Student: The target is an autophagy-related protein from Mesangiospermae: MMAKTSSFKLEHPLEKRQSEADRIREKYPDRIPVIVEKAERSDIPDIDKKKYLVPADLTVGQFVYVVRKRIKLSAEKAIFIFVKNTLPPTAALMSAIYEENKDEDGFLYMTYSGENTFGLH

The starting binder is a nanobody, numbered sequentially along its chain: EVQLVESGGGLVQPGGSLRLSCAASGFTISLFIVSWVRQAPGKGLEWIGRIDEDGNTKYNPSLKSLVTISRDNSKNTLYLQMNSLRAEDTATYYCARSDYYPGRIVIGAKTYWGQGTTVTVSS

Here is the predicted structure of the unmutated complex.
Amino acid sequence: MMAKTSSFKLEHPLEKRQSEADRIREKYPDRIPVIVEKAERSDIPDIDKKKYLVPADLTVGQFVYVVRKRIKLSAEKAIFIFVKNTLPPTAALMSAIYEENKDEDGFLYMTYSGENTFGLH
Amino acid sequence: EVQLVESGGGLVQPGGSLRLSCAASGFTISLFIVSWVRQAPGKGLEWIGRIDEDGNTKYNPSLKSLVTISRDNSKNTLYLQMNSLRAEDTATYYCARSDYYPGRIVIGAKTYWGQGTTVTVSS
């Protein structure tokens, strides 16, 4: 996968992204603002909604299941969700992933793919 | 803790008016969409209307001429003014807050309900 700036980041200036993340945290202090985007050149289906407010105690595996349902992926097809080009442990809490990996704008960015090719760098 | 407490219900004569209150605690009422809902005895829930973060209201078309929703942010309180009451308006009245954020999926979204206040319209 080529390194590329998130389309959400390209469409929205840093100041506006920071402001939105701050408003979300004010309204929902127990939720994590997450941006989910498809990896470039993956043939996995596109996601219809890429912006999520995620309970702090949801596991990564539970969130992968949510993404799987949103893209209506066939049960036999694999999905991999990356944070900073690394597969997070499925048992990890989303709150732990967020604290270690949140962007300077206050969002957690995740990329999904049908292939586990990120780890071959 | 999120809490909603309705008050102001009671017995009222047909043609009368009544103002219900919904005191919110554990959250800032102006940050959320908050609704009024009622349930007549033996009936399902009937949506009355809501007020959004910007103060804009929407109403059930069948009730629009009879009700007004307002909010006092300094008291963290929602109001329902009802006029020209009829026996069919006898119900338990609830305020409710639903988790919502435009353009985003709120995983595990809930609706928070008050315990309700009962209005009886009877001669």
């Amino acid at each position: 996968m080529m390194a590329k700036t998130s389309s959400f980041k390209l469409e929205h200036p840093l100041e506006k992204r920071q402001s939105e993340a701050d408003r979300i945290r004010e309204k929902y202090p127990d939720r994590i603002p997450v941006i989910v985007e498809k990896a470039e050149r993956s043939d996995i289906p596109d996601i219809d909604k890429k912006k999520y407010l995620v309970p702090a105690d949801l596991t990564v595996g539970q969130f992968v299941y949510v993404v799987r349902k949103r893209i209506k992926l066939s049960a036999e097809k694999a999905i991999f969700i990356f944070v900073k080009n690394t597969l997070p442990p499925t048992a990890a809490l989303m709150s732990a992933i967020y604290e270690e990996n949140k962007d300077e704008d206050g969002f957690l960015y995740m990329t999904y793919s049908g292939e586990n090719t990120f780890g071959l760098h | 803790e999120v809490q909603l407490v309705e008050s102001g219900g009671g017995l009222v004569q047909p043609g009368g008016s009544l103002r219900l209150s919904c005191a919110a605690s554990g959250f800032t009422i102006s940050l959320f969409i908050v609704s009024w809902v009622r349930q007549a005895p033996g009936k399902g829930l009937e949506w009355i209307g809501r007020i959004d973060e910007d103060g804009n209201t929407k109403y059930n078309p069948s009730l629009k001429s009879l009700v007004t929703i307002s909010r006092d942010n300094s008291k963290n309180t929602l109001y329902l003014q009802m006029n020209s009451l009829r026996a069919e308006d006898t119900a338990t009245y609830y305020c409710a807050r639903s988790d919502y954020y435009p353009g985003r999926i709120v995983i595990g979204a809930k609706t928070y309900w008050g315990q309700g206040t009962t209005v009886t319209v009877s001669s």

Tutor: All structures and binding effects here are computed predictions, not measurements.

Student: The first candidate changes the binder's alanine 109 to valine, in the CDR3 loop. The alanine only grazes target Arg31. What's the likely effect?

Tutor: Likely a loss in binding, so the starting design remains the current lead. No reliable bound structure emerges. Perhaps the branched valine lacks room.

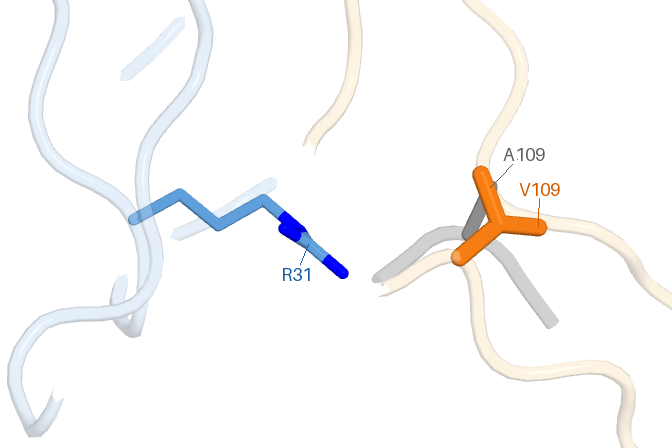
Alanine 109 to valine beside target Arg31, with the old side chain gray, the new one orange and target residues blue. Only one of the repeated predictions is pictured each time, with dashes for its possible hydrogen bonds; the text goes by what most predictions agree on, which may be fewer bonds.

Student: Next come tyrosine 100 to asparagine and glycine 108 to phenylalanine, in CDR3. Tyr100 hydrogen-bonds through its backbone to target Lys27 and Tyr28, as Gly108 does to target Arg31. Does affinity go up or down?

Tutor: Down, in the prediction, and the binder's placement is uncertain. A ring replacing glycine may crowd the interface, but either change could be responsible.

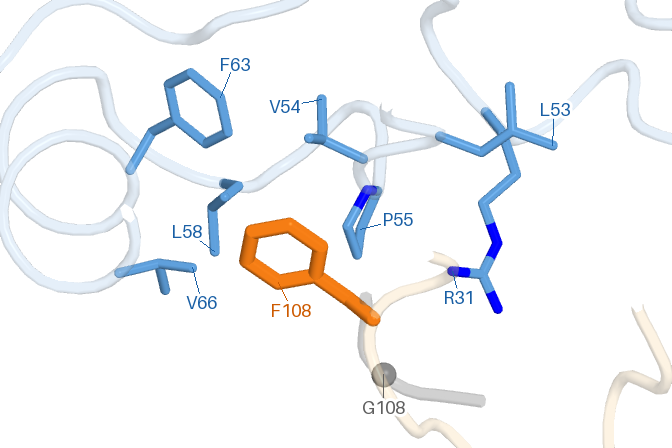
Glycine 108 to phenylalanine, with target Arg31, Leu53, Pro55 and Phe63.

Student: Phe32, in CDR1, rests against target Lys27 and Tyr28. Give a verdict on phenylalanine 32 to serine: tighter, looser or the same?

Tutor: Predicted looser, with no dependable arrangement of the pair. Serine is probably too small and polar to cover the lysine's hydrocarbon stem and the tyrosine's ring.

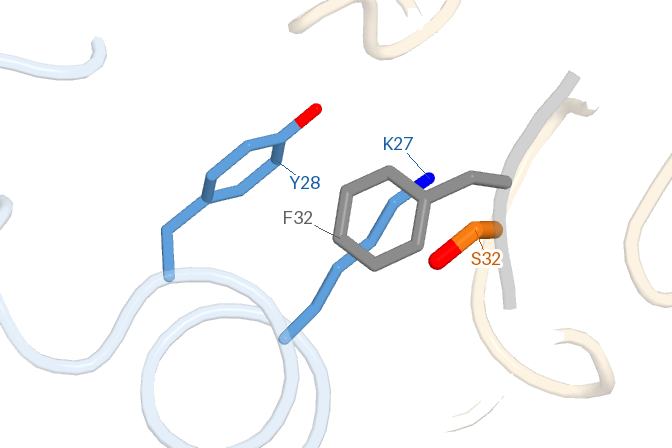
Phenylalanine 32 to serine beside target Lys27 and Tyr28.

Student: What should we expect from tyrosine 100 to glycine, given that residue's backbone bonds to target Lys27 and Tyr28?

Tutor: Likely a gain in binding, and this becomes the current lead. Both bonds survive, since they need no side chain, although binder Asp99 loses its salt bridge to target Arg31. The contacts don't explain the gain; possibly the loop settles more easily without the ring.

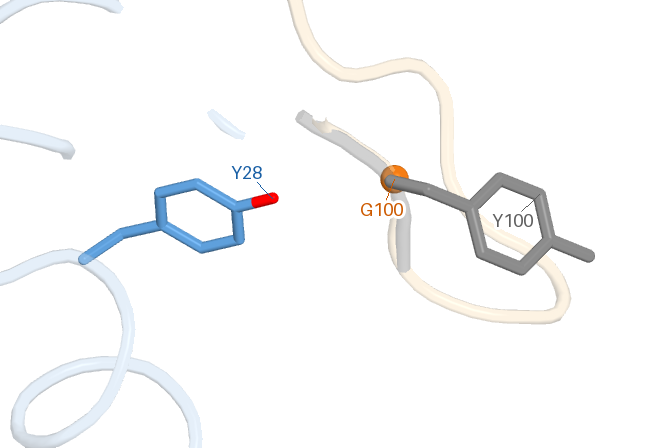
Tyrosine 100 to glycine near target Tyr28.

Student: In CDR3, Arg104 forms a salt bridge with target Glu20, Ile105 lies against target Lys49, Tyr52 and Arg70, and Val106 meets target Arg31 and Leu53. Which way do arginine 104 to lysine, isoleucine 105 to threonine and valine 106 to phenylalanine together push affinity?

Tutor: Far down, by prediction, leaving no trustworthy complex. In the current lead, Ile105 pairs backbone to backbone with Lys51 and Leu53 on a target strand. Changing three consecutive side chains may unsettle that pairing.

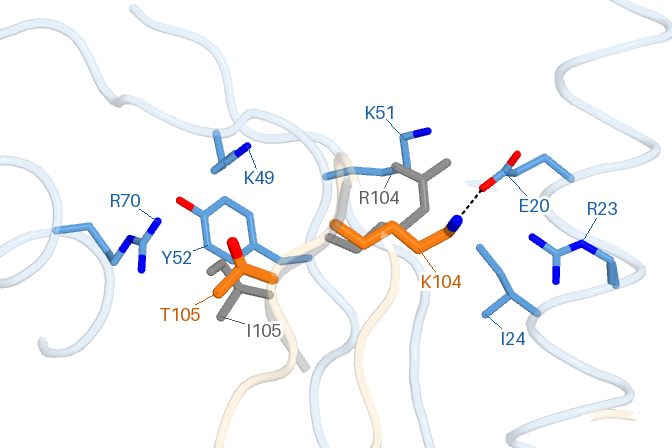
Arginine 104 to lysine and isoleucine 105 to threonine, with target Glu20, Lys51 and Tyr52.

Student: And your verdict on phenylalanine 32 to glutamate with isoleucine 105 to aspartate? The first touches target Lys27 and Tyr28, the second target Lys49, Tyr52 and Arg70.

Tutor: Much looser, as modelled, with no clear docking position. Acids might seem suited to those positive neighbours, but these sites probably depend on nonpolar packing, and burying a charge is costly.

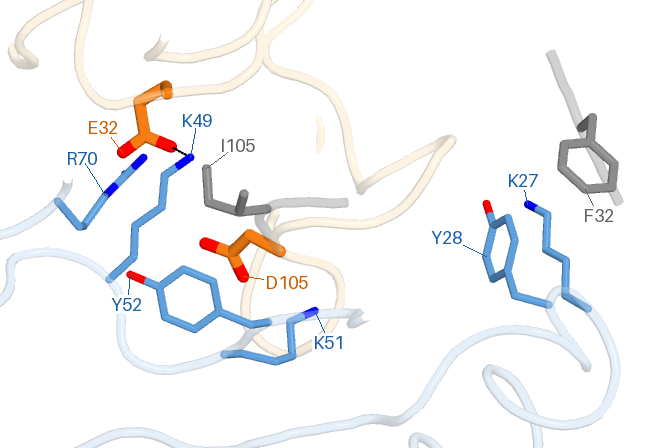
Phenylalanine 32 to glutamate and isoleucine 105 to aspartate, with target Lys27, Tyr28, Tyr52 and Arg70.

Student: Asp99, in CDR3, now only brushes target Tyr28 and Arg31. What's the likely effect of aspartate 99 to tyrosine?

Tutor: Likely a large loss in binding, and the new contacts can't be trusted. Even without a salt bridge, a small acid may suit the space near target Arg31 far better than a bulky ring.

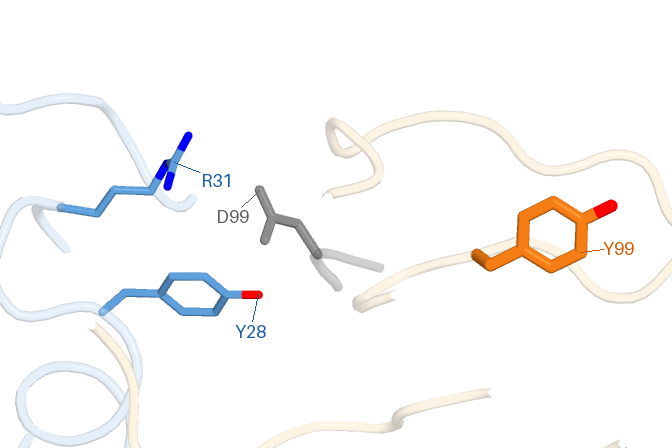
Aspartate 99 to tyrosine, overlaid on the earlier design's pose, with target Tyr28 and Arg31.

Student: Tyr101, in CDR3, contacts target Ile24, Lys27 and Leu53, while Ile105 still meets target Lys49, Tyr52 and Arg70. Do tyrosine 101 to threonine and isoleucine 105 to threonine move affinity up or down?

Tutor: Sharply down is the prediction, without a settled binding geometry. Threonine offers less nonpolar surface than isoleucine, which may matter at 105, though this pair doesn't isolate that change.

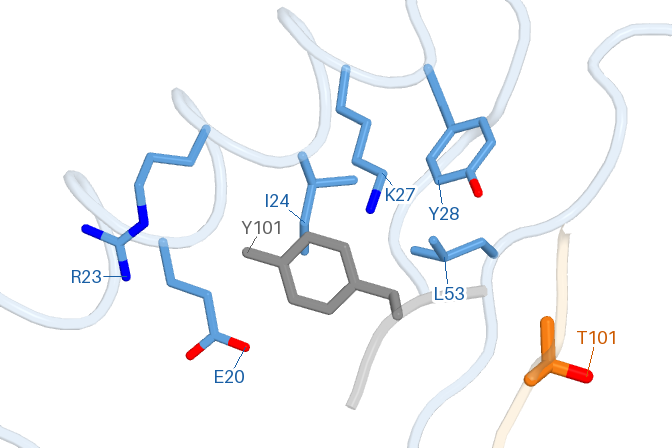
Tyrosine 101 to threonine, overlaid on the earlier design's pose, with target Ile24, Lys27 and Leu53.

Student: Now glycine 100 to histidine, proline 102 to lysine and arginine 104 to tryptophan, all in CDR3. Gly100 makes its backbone bonds, Pro102 has no lasting contact, and Arg104 pairs with target Glu20 but sits near the target's positive Lys51. Tighter, looser or the same?

Tutor: Predicted tighter, so all three enter the current lead. Trp104 hydrogen-bonds to target Glu20 and nestles against target Ile24, Pro33, Ile35, Lys51, Tyr52, Leu53 and Phe107. In the binder, His100 keeps the backbone bonds, Lys102 stays unengaged, and Asp99 regains its salt bridge. Filling a largely hydrophobic pocket while removing charge repulsion plausibly helps, but the three changes share the result.

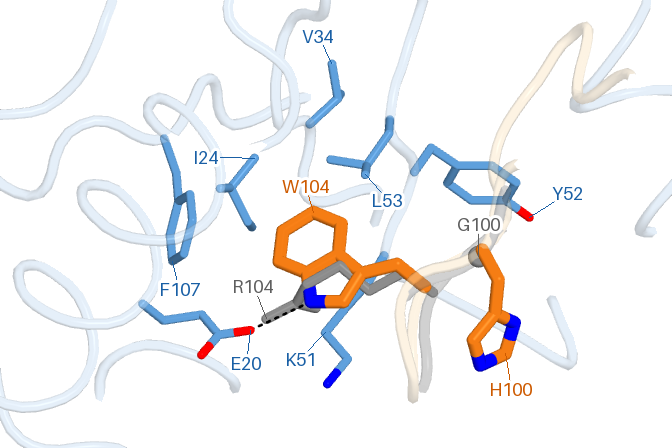
Arginine 104 to tryptophan and glycine 100 to histidine, with target Glu20, Ile24, Leu53 and Phe107.

Student: What is isoleucine 105 to arginine likely to do, where the isoleucine leans on target Lys49, Tyr52 and Arg70?

Tutor: Likely no real change in binding, so Ile105 stays. Arginine keeps the backbone pairing and the packing against target Tyr52 and Arg70. It adds a salt bridge to target Asp48, perhaps offset by repulsion from that same Arg70.

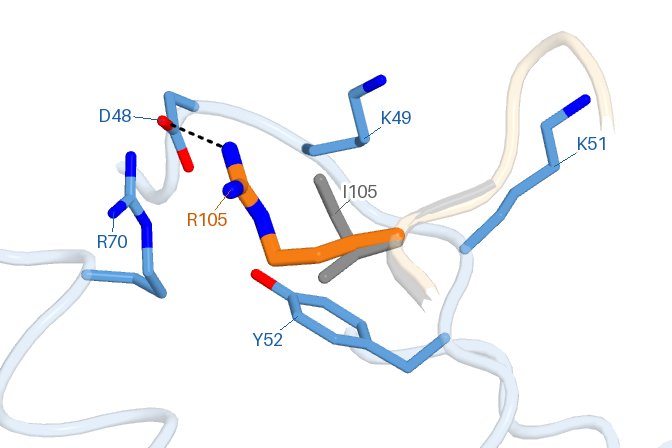
Isoleucine 105 to arginine, with target Asp48, Tyr52 and Arg70.

Student: Glu53, in the binder's CDR2, forms a salt bridge with target Lys27, and Tyr101 covers target Ile24, Lys27, Tyr28 and Leu53. Do glutamate 53 to serine and tyrosine 101 to serine raise or lower affinity?

Tutor: They raise predicted affinity, and both join the current lead. Binder Ser53 has no persistent contact, Ser101 merely skims target Ile24, Lys27 and Tyr28, and Asp99 now rests on target Tyr28. With so much contact given up, the gain has no obvious explanation.

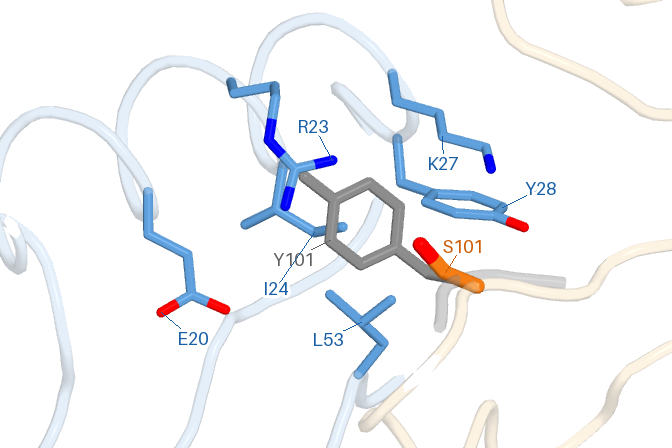
Tyrosine 101 to serine, with target Ile24, Lys27, Tyr28 and Leu53.

Student: Give a verdict on histidine 100 to tryptophan, glycine 103 to tryptophan and alanine 109 to isoleucine, in CDR3. His100 bonds to target Lys27 and Tyr28, while the other two graze target Lys51 and Arg31, respectively.

Tutor: Far looser, as computed. Trp100 loses the backbone bond to target Lys27, and Trp103 and Ile109 still hardly engage. Binder Leu31 and Val106 also lose their packing against target Glu26 and Arg31, respectively. The added bulk may shift the loops.

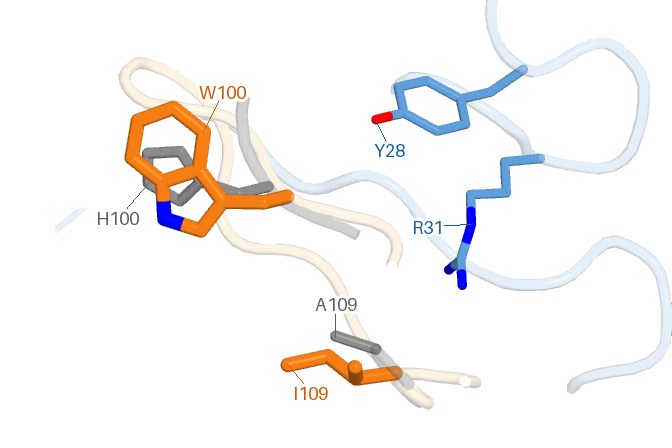
Histidine 100 to tryptophan and alanine 109 to isoleucine, with target Tyr28 and Arg31.

Student: Binder Ser101 lightly touches target Ile24, Lys27 and Tyr28, and Trp104 fills the pocket beside target Glu20. What's the likely effect of reverting both, serine 101 to tyrosine and tryptophan 104 to arginine?

Tutor: Likely a large loss in binding, with no credible bound arrangement. Arginine probably suits the pocket less well, though the tyrosine may contribute.

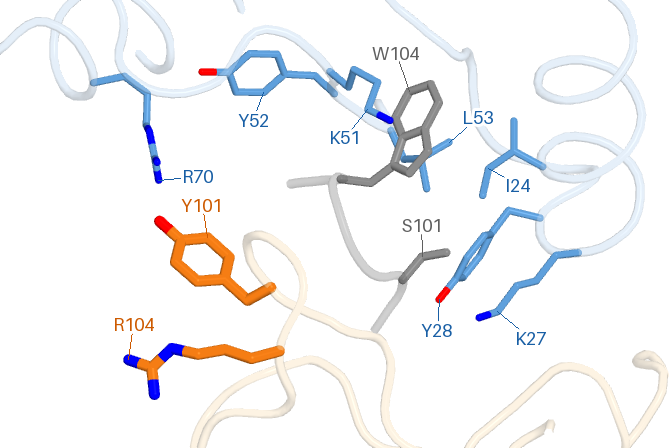
Tryptophan 104 to arginine and serine 101 to tyrosine, overlaid on the earlier design's pose, with target Ile24, Lys51 and Leu53.

Student: Take leucine 31 to arginine, serine 101 to tyrosine and tryptophan 104 to phenylalanine. Leu31, in CDR1, lies against Glu26 and Lys27 on a target helix; Ser101 touches little, and Trp104 occupies its pocket. Up or down?

Tutor: Far down in predicted affinity, even though Arg31 of the binder gains a salt bridge to target Glu26 and Tyr101 recovers its packing. Phe104 lacks the hydrogen bond to target Glu20 and the contact with target Pro33. Its smaller ring may contribute to the predicted loss, but so may the other changes.

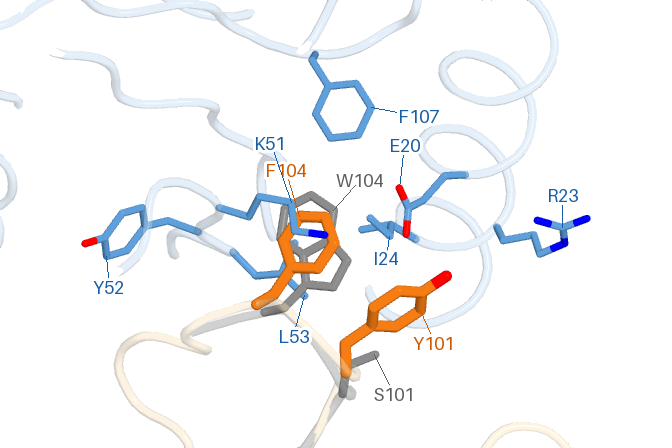
Tryptophan 104 to phenylalanine and serine 101 to tyrosine, with target Glu20, Ile24, Leu53 and Phe107.

Student: What about tryptophan 104 to glutamate alone, in that pocket lined by target Ile24, Pro33, Leu53 and Phe107: tighter, looser or the same?

Tutor: Predicted much looser. Glu104 packs only against target Lys51 and Leu53 and brings its negative charge near target Glu20. Binder Asp99 also loses its salt bridge. Lost hydrophobic packing and charge repulsion are the likely causes.

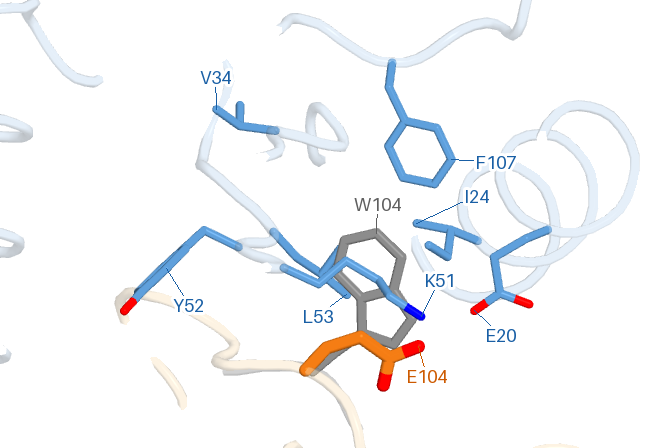
Tryptophan 104 to glutamate, with target Glu20, Lys51, Leu53 and Phe107.

Student: What would you expect from serine 101 to tryptophan, where serine just brushes target Ile24, Lys27 and Tyr28?

Tutor: Likely a large loss in binding, and the binder can't be placed reliably. Such a big ring may crowd the target helix.

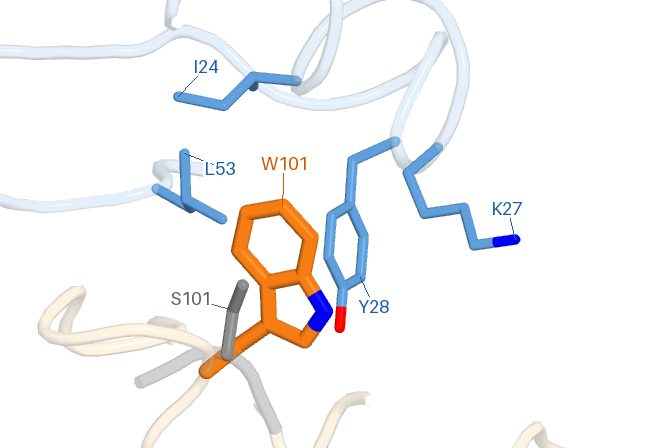
Serine 101 to tryptophan, with target Ile24, Lys27, Tyr28 and Leu53.

Student: Consider aspartate 99 to asparagine, serine 101 to proline and isoleucine 107 to methionine, in CDR3. Asp99 pairs with target Arg31, Ser101 makes glancing contact, and Ile107 sits among target Tyr52, Pro55, Phe63 and Val66. Which way does affinity move?

Tutor: Steeply down, by prediction, with the contacts unresolved. Asparagine removes a charge, proline constrains the backbone, and flexible methionine may fit less snugly. Any of these could matter.

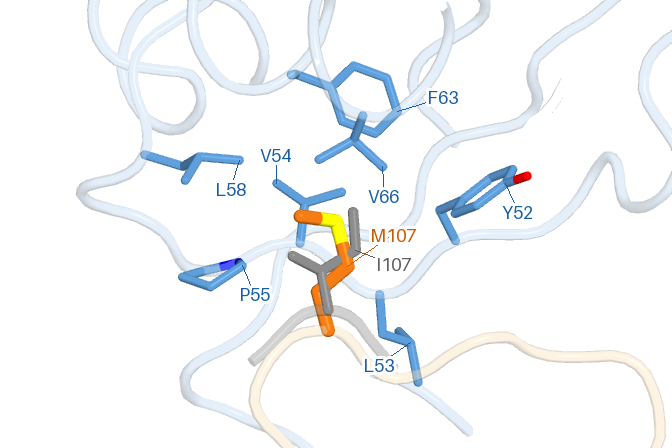
Isoleucine 107 to methionine, with target Tyr52, Pro55, Phe63 and Val66.

Student: Which design comes out best overall?

Tutor: The current lead, carrying glutamate 53 to serine, tyrosine 100 to histidine, tyrosine 101 to serine, proline 102 to lysine and arginine 104 to tryptophan: EVQLVESGGGLVQPGGSLRLSCAASGFTISLFIVSWVRQAPGKGLEWIGRIDSDGNTKYNPSLKSLVTISRDNSKNTLYLQMNSLRAEDTATYYCARSDHSKGWIVIGAKTYWGQGTTVTVSS

It is predicted to bind far better than the starting design, with moderate confidence in its interface.

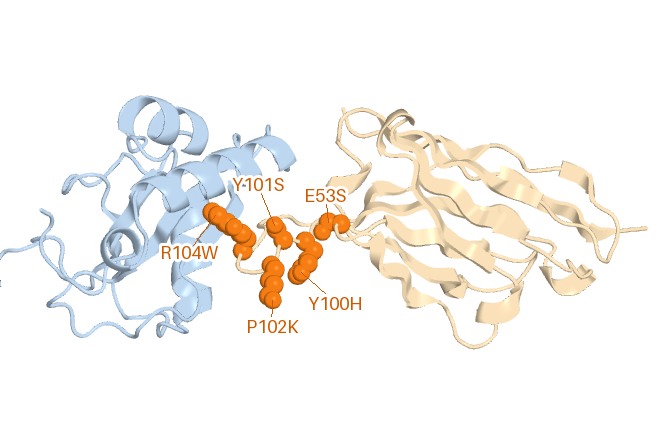
The final complex, with the target pale blue, the binder pale orange and side chains that differ from the start as orange spheres.

Student: So what does this target want from a binder?

Tutor: The predictions favor a CDR3 that pairs its backbone with target Lys51 and Leu53 and fills two hydrophobic sites. One takes tryptophan at binder position 104, which also hydrogen-bonds to target Glu20. The other holds Ile107, although no candidate changes it alone. Between them, position 105 accepts isoleucine or arginine, both offering hydrocarbon surface to target Tyr52.

Around that core, they favor binder Phe32 against target Lys27 and Tyr28, backbone bonds from position 100 to the same pair, Asp99 near target Arg31, serine at 101 and alanine at 109. The predictions argue against an acid at 104, serine at 32 and large rings at 99 or 101, and against assuming that an extra salt bridge raises predicted affinity.